User: The target is a type 11 methyltransferase from Ferrimonas.

Target sequence: MSEAVAECFGRAAAGYDQHATLQRRAAERLLQQARPAAQWLDLGTGTGYVARGLPAQQVLALDLALPMLQQAQCLGTPNPVCGDITALPVQASSVDGIAANLSLQWCRPLSETLPKLAKVIRPGGQLLATLPLAHTFPELQPLAQQGVLACNRFADEAGLSQVLSQSGWAEWQLTPFTEVVHFADVRTLLAHFKATGAHHSAQRQAGLRGRAWWRRLNDHLNQHRQAQGIPLTWQLVLVEATR

Starting nanobody, numbered sequentially along the chain: QVQLVESGGGSVQAGGSLRLSCAASGNISSIKTVGWFRQAPGKEREGVAALVIAFGYTYYADSVKGRFTVSLDNAKNTVYLQMNSLKPEDTALYYCAAVTRNGLIDLLDEELYDYWGQGTQVTVSA

A model of the two together, with the target as the first chain:
């Protein structure tokens, strides 16, 4: 990491480092499919990694989180804009492409979002998005079935295709891929899991999560431990859609 | 240097409509964002709406969302604020403002805007 990047971010906790690595790997898959064009919109730009890599004359890099955008500016993302990606679409047929790296799944149902994005893109333009799929986090599934953790549900490929077919897209391709992130301990894994918005509020009161609960959780997740640490498996998809 | 001139203010009864204009002159190719702000008597100036010109991206304060619309006429170098379903609390001096510099833009933060018009009065009677 360059001195400028380290200065902007400072040192992050281990769970945050793994989150940033995941987003970068997903972003690199997304960026490989981006066609050169005049205007790209980067939805949920965060620190601007995708926005800086898009083959565009102009990029509008949107995020709601002003602190993330301050870091994006520090990293050389030109003109990041604080705005709501869920409620304020750009003017119809006003951009050549939209990128959304691990950002669309947390705000609104895709059945509402995908039609709005199609209207914003000029005919023949691209949507490139990375999203979690059903059965993401196989390591957590037994715990979720026991009620120890609550996980959000994500669509499978068939469900995504159905939404896209009803959303004004002329064609699309779904390319699934797997990313495994590793954690030094269970505490860091849980922090990552919570930070992604993938968990649902615990059904138990905090006082009911004593030593037996923690031991069961810790023992279960450590059974998966590898040389790199405790794995958490992301089942993801790259969505390529054309208007 | 950029000059901005507002027009279209006036008096209207509640429920009515007005369209404000912001005509830009000078180095207009440098304008990246146009914002509308308003100041009611005795209150601080507040952001109302904004347009990021290159992308047609619009953003609105919650108090006006659904009632106000920003648009651009490139041929006339003019940004409009269409105000529908006006309420007495919309009574204010309305300003347009522009951002020309590179960097982070918080669309409704007046401190990020470089150039300002002199304002046009909107009065909404009950």
């Amino acid at each position: 990491m360059s001195e400028a990047v380290a200065e902007c971010f400072g040192r992050a906790a281990a769970g945050y480092d793994q989150h940033a690595t995941l987003q970068r790997r997903a972003a690199e898959r997304l960026l490989q499919q981006a066609r050169p064009a005049a205007q790209w919109l980067d939805l949920g730009t965060g620190t601007g990694y995708v926005a800086r890599g898009l083959p565009a004359q102009q990029v509008l890099a949107l995020d709601l989180a002003l602190p993330m955008l301050q870091q994006a500016q520090c990293l050389g993302t030109p003109n990041p804009v604080c705005g709501d990606i869920t409620a304020l679409p750009v003017q119809a047929s006003s951009v050549d492409g939209i990128a959304a790296n691990l950002s669309l799944q947390w705000c609104r149902p895709l059945s509402e979002t995908l039609p709005k994005l199609a209207k914003v893109i000029r005919p023949g333009g691209q949507l490139l998005a990375t999203l979690p799929l059903a059965h993401t986090f196989p390591e957590l599934q037994p715990l979720a079935q026991q009620g120890v953790l609550a996980c959000n549900r994500f669509a499978d490929e068939a469900g995504l295709s159905q939404v896209l077919s009803q959303s004004g897209w002329a064609e699309w391709q779904l390319t699934p891929f797997t990313e495994v992130v590793h954690f030094a301990d269970v505490r860091t894994l849980l922090a990552h899991f919570k930070a992604t918005g993938a968990h649902h509020s615990a059904q138990r009161q905090a006082g009911l999560r004593g030593r037996a609960w923690w031991r069961r959780l810790n023992d279960h997740l450590n059974q998966h431990r590898q040389a790199q640490g405790i794995p958490l498996t992301w089942q993801l998809v790259l969505v390529e859609a054309t208007r | 240097q950029v000059q901005l001139v507002e027009s279209g203010g006036g008096s209207v009864q509640a429920g009515g409509s007005l369209r404000l204009s912001c005509a830009a002159s000078g180095n207009i190719s440098s304008i990246k964002t146009v914002g509308w702000f308003r100041q009611a008597p005795g209150k601080e100036r507040e952001g109302v709406a904004a347009l990021v010109i290159a992308f047609g991206y619009t953003y609105y304060a919650d108090s006006v969302k659904g009632r106000f619309t920003v648009s651009l006429d490139n041929a006339k170098n003019t940004v409009y604020l269409q105000m529908n379903s006006l309420k007495p609390e919309d009574t204010a001096l309305y300003y347009c403002a522009a951002v020309t510099r590179n960097g982070l833009i918080d669309l409704l933060d007046e401190e990020l805007y470089d150039y300002w018009g002199q304002g046009t009065q909107v009065t909404v009677s009950a």

Advisor: All the structures and changes in binding discussed here come from prediction, not measurement.

User: The first mutant is L107K, in the binder's CDR3, where leucine rests against target V81. Briefly, what does it do to binding?

Advisor: It is predicted to impair binding severely. No reliable bound arrangement emerges, so there are no new contacts to inspect. A charged lysine is probably a poor partner for the nonpolar V81. The starting design remains the parent sequence.

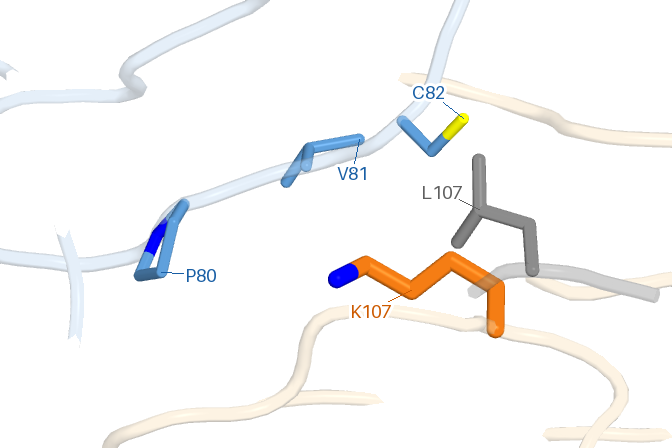
L107K near target P80, V81 and C82, with the old side chain in gray, the new one in orange and target residues in blue. Throughout, dashed lines are the polar contacts of just the one model drawn; a bond that most other predictions lack is treated as absent in the text.

User: Next door, binder D106 lies against target C82. Does D106W hurt binding?

Advisor: No, predicted binding is essentially unchanged. Tryptophan keeps C82 and reaches target L66. Binder I105 gains contacts along that target helix while binder L104 loses some, so the changes may cancel. The mutation is not kept.

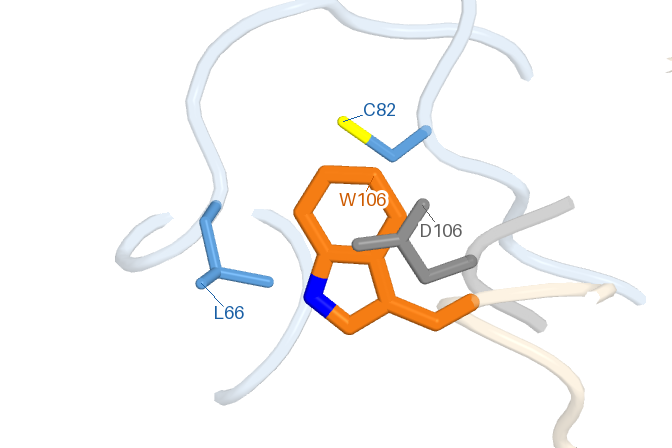
D106W with target L66 and C82.

User: Binder V52, in CDR2, grazes target L60, and binder I105 forms backbone hydrogen bonds with target P80 and C82. Is V52I with I105P a gain-of-binding mutant?

Advisor: No, it loses binding in the prediction. I52 only brushes target L60 and V81. P105 meets target Q73 and keeps the bond to C82, but not the one to P80. Proline has no backbone NH to donate, which could explain the loss, though neither mutation is isolated here. The parent sequence stands.

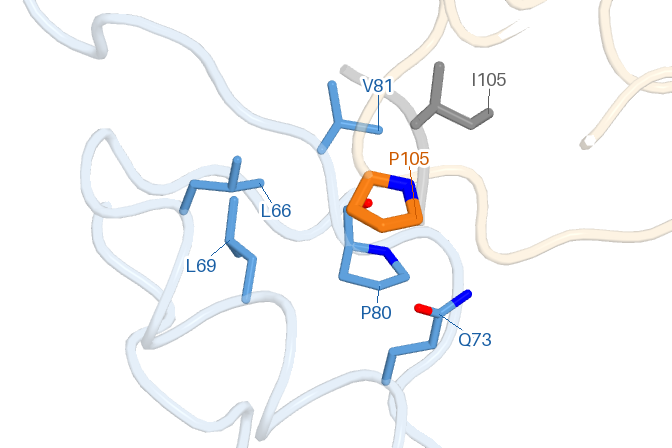
I105P with target L66, L69, Q73, P80 and V81.

User: Consider F55I, G56D, Y57L and G103L together. Binder F55 sits among target Q39, Q58, V59, L60 and V95, while G56 skims target V90 and Q91. Y57 covers target L60, L62, L88 and V90, and the G103 backbone bonds to target N79. Does this mutant raise, lower or preserve binding?

Advisor: It lowers predicted binding sharply, yields no dependable complex and is dropped. Shrinking both aromatic residues plausibly strips packing from the target's hydrophobic strands, but any of the four mutations could contribute.

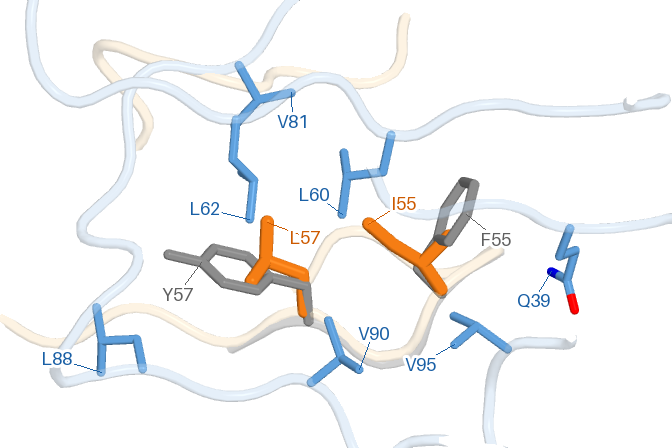
F55I and Y57L overlaid on the parent's pose, with target Q39, L60, L62, L88, V90 and V95.

User: F55R alone replaces the ring lying against target V59, L60 and V95. Should it be avoided?

Advisor: Yes, computed binding drops steeply, and the nanobody can no longer be placed with confidence. This largely nonpolar patch probably cannot compensate for burying arginine's charge. F55 stays.

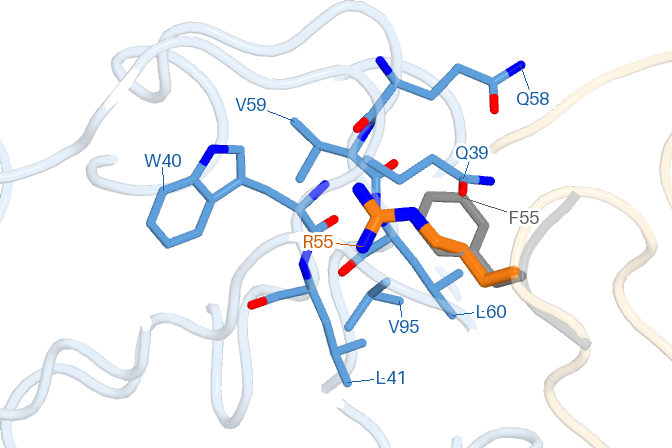
F55R overlaid on the parent's pose, with target Q39, Q58, V59, L60 and V95.

User: Binder Y59, in CDR2, leans on target D84. Rate Y59Q: helps, hurts or neutral?

Advisor: It helps, according to the prediction. Glutamine hydrogen-bonds to the backbone of target C82. Binder I105 also gains target Q70 and Q73, as binder L104 leaves target L66 and L69. A slimmer, flexible amide may suit the strand's exposed backbone better than a bulky ring does. Y59Q joins the parent sequence.

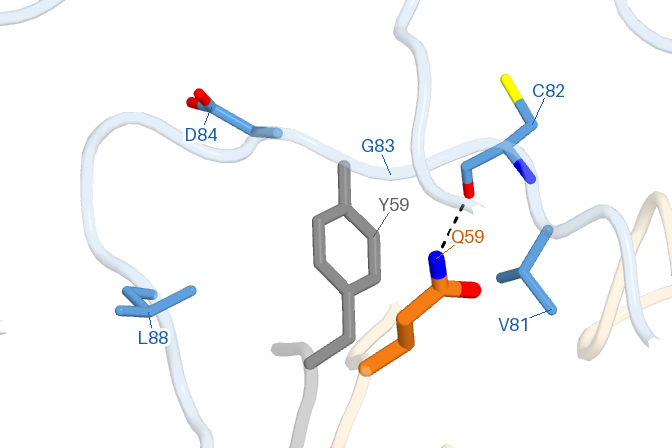
Y59Q with target V81, C82, G83, D84 and L88.

User: In this parent sequence, binder V52 has no consistent contact, and L104 rests on target N79 and V81. Briefly, what do V52I and L104S do to binding?

Advisor: They improve modelled binding. I52 reaches target N79, S104 only brushes target Q73 and P80, and binder N102 settles against target P78 and N79. The small serine may let CDR3 fit that loop more closely while isoleucine adds packing, but their shares cannot be separated. Both are carried forward.

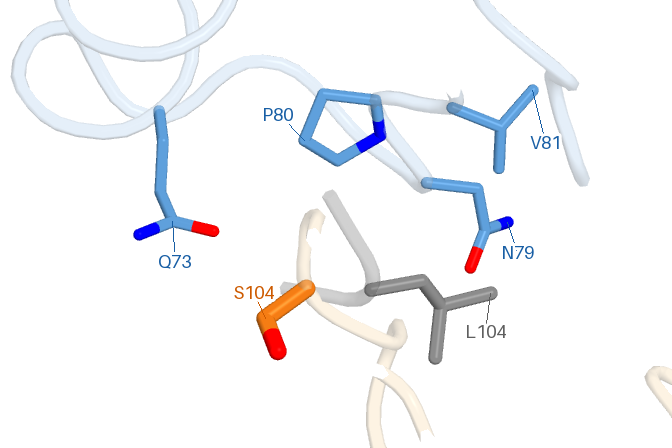
L104S with target Q73, N79, P80 and V81.

User: Binder I52 now touches target N79, F55 occupies its patch around target L60, G56 skims target P89 and Q91, and Y57 contacts target L60, V81 and P89. Does combining I52S, F55L, G56W and Y57V hurt binding?

Advisor: Yes, it is predicted to hurt badly, with no trustworthy placement on the target. Three packing side chains shrink while a glycine becomes very bulky, which probably spoils the fit of CDR2. No single mutation can be blamed, and none is kept.

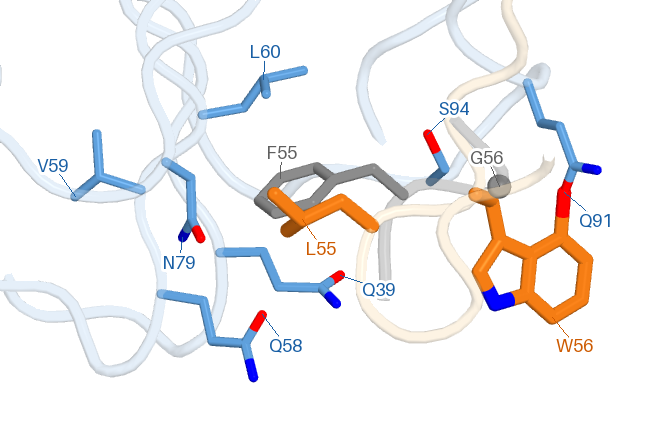
F55L and G56W with target Q39, Q58, V59, L60 and Q91.

User: Take G56L alone, at the binder glycine that skims target P89 and Q91. Should it count as a gain-of-binding mutation?

Advisor: No, it is expected to lose binding. Leucine presses against Q91, but binder F55 loses its backbone hydrogen bond to that same target residue. Glycine may permit a loop shape that leucine disturbs in this setting. The parent sequence is unchanged.

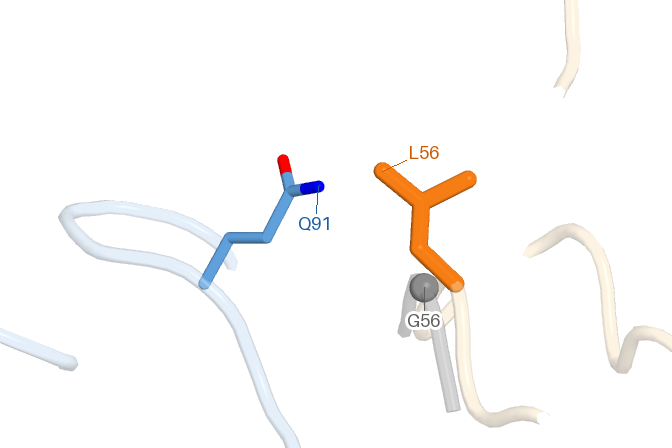
G56L with target Q91.

User: Consider I52F, F55L, N102Q and S104Y. Binder I52 touches target N79, F55 fills the patch around target L60 and V95, N102 lies on target P78 and N79, and S104 grazes target Q73 and P80. Is binding raised, lowered or preserved?

Advisor: It is greatly lowered in the prediction, and no convincing complex forms. Losing the F55 ring and crowding the target's N79 loop with larger side chains are both possible causes, but there are no contacts to decide between them. The mutant is set aside.

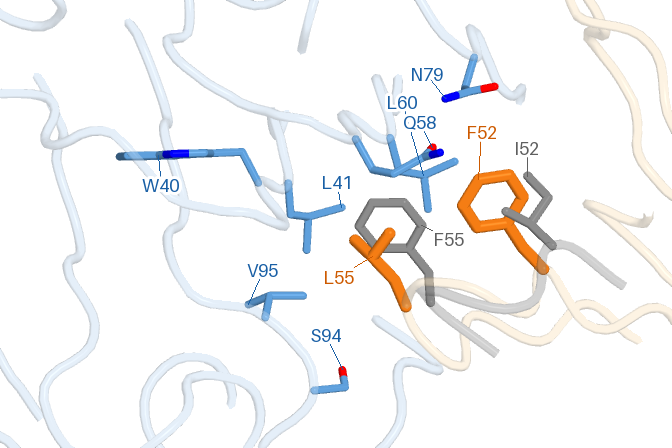
F55L and I52F with target L41, Q58, L60, N79 and V95.

User: Binder F55 still contacts target Q39, Q58, V59, L60 and V95, with a backbone bond to Q91. Should F55M be avoided?

Advisor: Yes, predicted binding drops. Methionine retains those contacts and adds target W40 and a backbone bond to target S94, so the contacts at this position do not explain the loss. A flat, rigid ring may fill the patch better than a flexible chain. The parent sequence keeps F55.

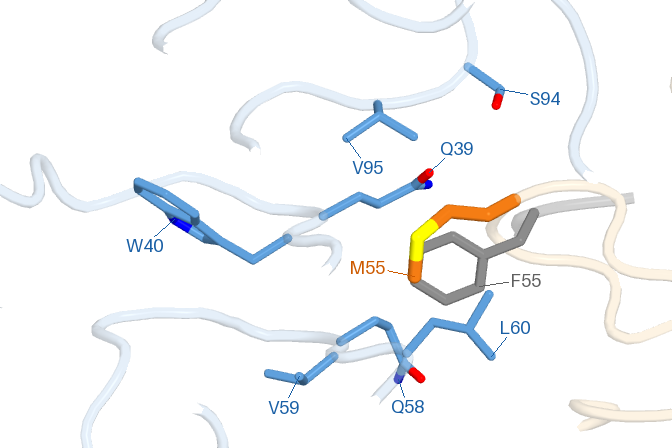
F55M with target Q39, W40, Q58, V59, L60, S94 and V95.

User: Binder I105 now lies against target L66, L69, Q70, Q73 and P80, and its backbone bonds to Q73. Rate I105P on its own: helps, hurts or neutral?

Advisor: It helps computed binding. Proline keeps L69, Q73 and P80 without the hydrogen bond, and binder Y57 gains target C82. The ring may stiffen CDR3 in a suitable shape. Unlike in the earlier mutant containing I105P, Q59 and S104 are present and position 105 has no backbone bond to target P80 left to lose, which may explain the different outcome. I105P enters the parent sequence.

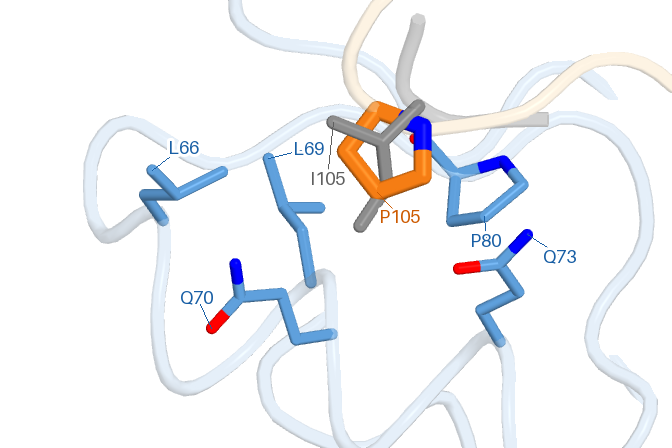
I105P with target L66, L69, Q70, Q73 and P80.

User: Binder G56 and T58 both graze target P89, N102 rests on target P78 and N79, and P105 meets target L69, Q73 and P80. Briefly, how do G56L, T58R, N102D and P105V together affect binding?

Advisor: They impair it in the model. L56 meets target Q91, R58 finds no stable partner, D102 keeps the same neighbors, and V105 adds target L66 and a backbone bond to Q73. Binder F55 again loses its bond to target Q91, as with G56L alone. That and a more flexible CDR3 may contribute. None of these is kept.

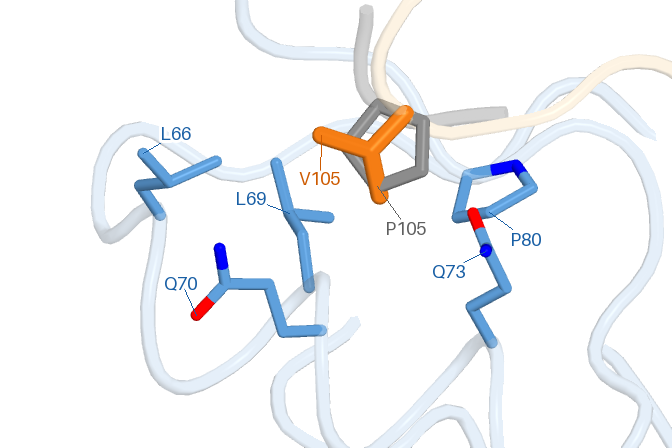
P105V with target L66, L69, Q70, Q73 and P80.

User: Binder L107 has no consistent target contact in the current parent sequence. Does L107Y hurt binding?

Advisor: Yes, it hurts predicted binding. Tyrosine lies against target P80 and V81 and hydrogen-bonds to the P80 backbone. However, binder F55 loses its bond to target Q91, and binder Y57 loses target L60 and a bond to the C82 backbone. The local gain seems to come at CDR2's expense, so the parent sequence stands.

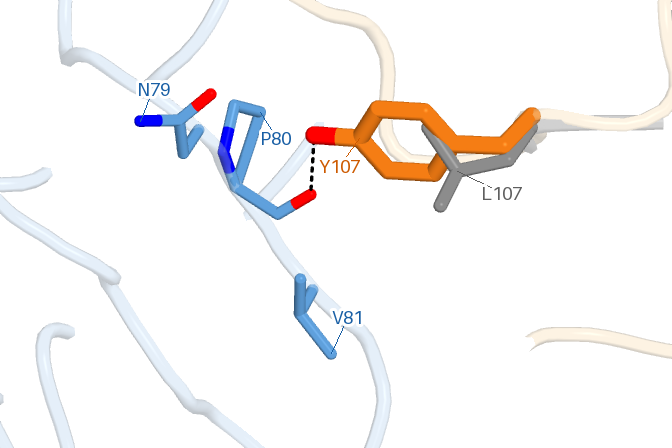
L107Y with target N79, P80 and V81.

User: Now combine G56R, T58P, V99L and L107Y. Binder G56 skims target P89 and Q91, T58 grazes target P89, and V99 and L107 in CDR3 lack steady partners. Is this a gain-of-binding mutant?

Advisor: Yes, it is predicted to gain binding. P58 rests on target P89, and Y107 again engages target P80 and V81. R56 makes only glancing contact, and L99 nothing consistent. Binder F55 and Y57 again lose their hydrogen bonds, but gain target L41 and V90, respectively. Since L107Y alone is unfavorable, its companions matter, perhaps by reseating CDR2, though which one matters is unresolved. All four join the parent sequence.

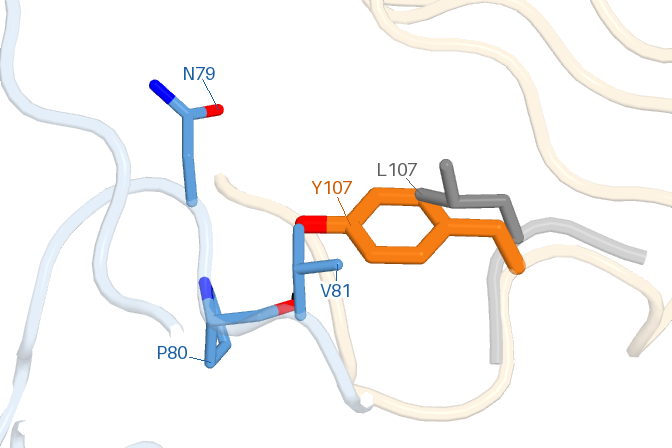
L107Y in the combined mutant, with target N79, P80 and V81.

User: Consider R56G with P105I. Binder R56 brushes target P89 and Q91, and P105 contacts target L66, L69, Q70, Q73 and P80. Does restoring the original residues raise, lower or preserve binding?

Advisor: It lowers modelled binding by a large margin. G56 grazes P89, and I105 keeps L66, L69 and Q70 while bonding to Q73. Binder N102, however, loses target P78 and its hydrogen bonds to the backbone of target T77 and N79. Proline may hold CDR3 where N102 can make these contacts, although R56G could share the blame. Neither reversion is kept.

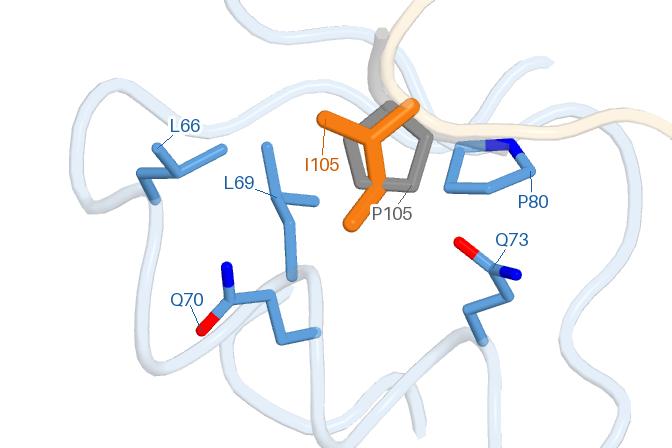
P105I with target L66, L69, Q70, Q73 and P80.

User: Which design comes out best overall?

Advisor: The current parent sequence, carrying V52I, G56R, T58P, Y59Q, V99L, L104S, I105P and L107Y. It is predicted to bind far better than the start, with a confidently modelled interface.

Final sequence: QVQLVESGGGSVQAGGSLRLSCAASGNISSIKTVGWFRQAPGKEREGVAALIIAFRYPQYADSVKGRFTVSLDNAKNTVYLQMNSLKPEDTALYYCAALTRNGSPDYLDEELYDYWGQGTQVTVSA

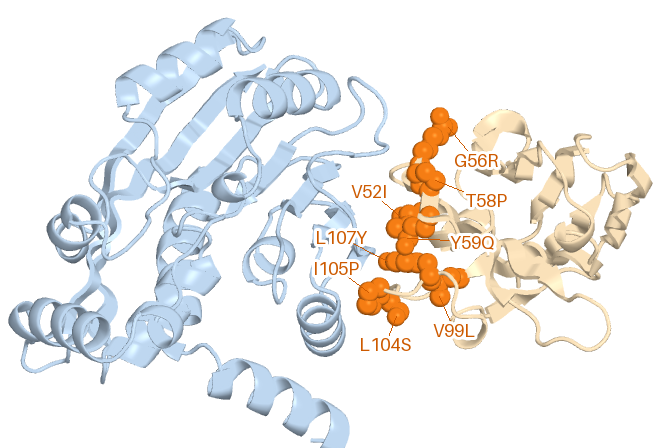
The final complex, with the target in pale blue, the binder in pale orange and side chains that differ from the start as orange spheres.

User: What does this target want from a binder?

Advisor: The predictions favor aromatic CDR2 residues on the target's hydrophobic strands: F55 against target L41, V59, L60 and V95, and Y57 against target L60, L62 and V81. Nearby, they prefer glutamine to tyrosine at binder position 59 and accommodate P58 against target P89.

In CDR3, they favor an amide at 102 that bonds to the backbone of target T77 and N79, a small residue at 104, and proline at 105 against the target helix from L66 to Q73. Binder Y107 adds packing and a hydrogen bond at target P80. Both P105 and Y107 depend on the surrounding sequence, and the preferences at 57, 58, 102 and 104 rest only on combined mutants.

The predictions argue against replacing F55, even with methionine, or shrinking several CDR2 packing residues at once. In the backgrounds examined, they also disfavor leucine at binder position 56 and lysine at 107.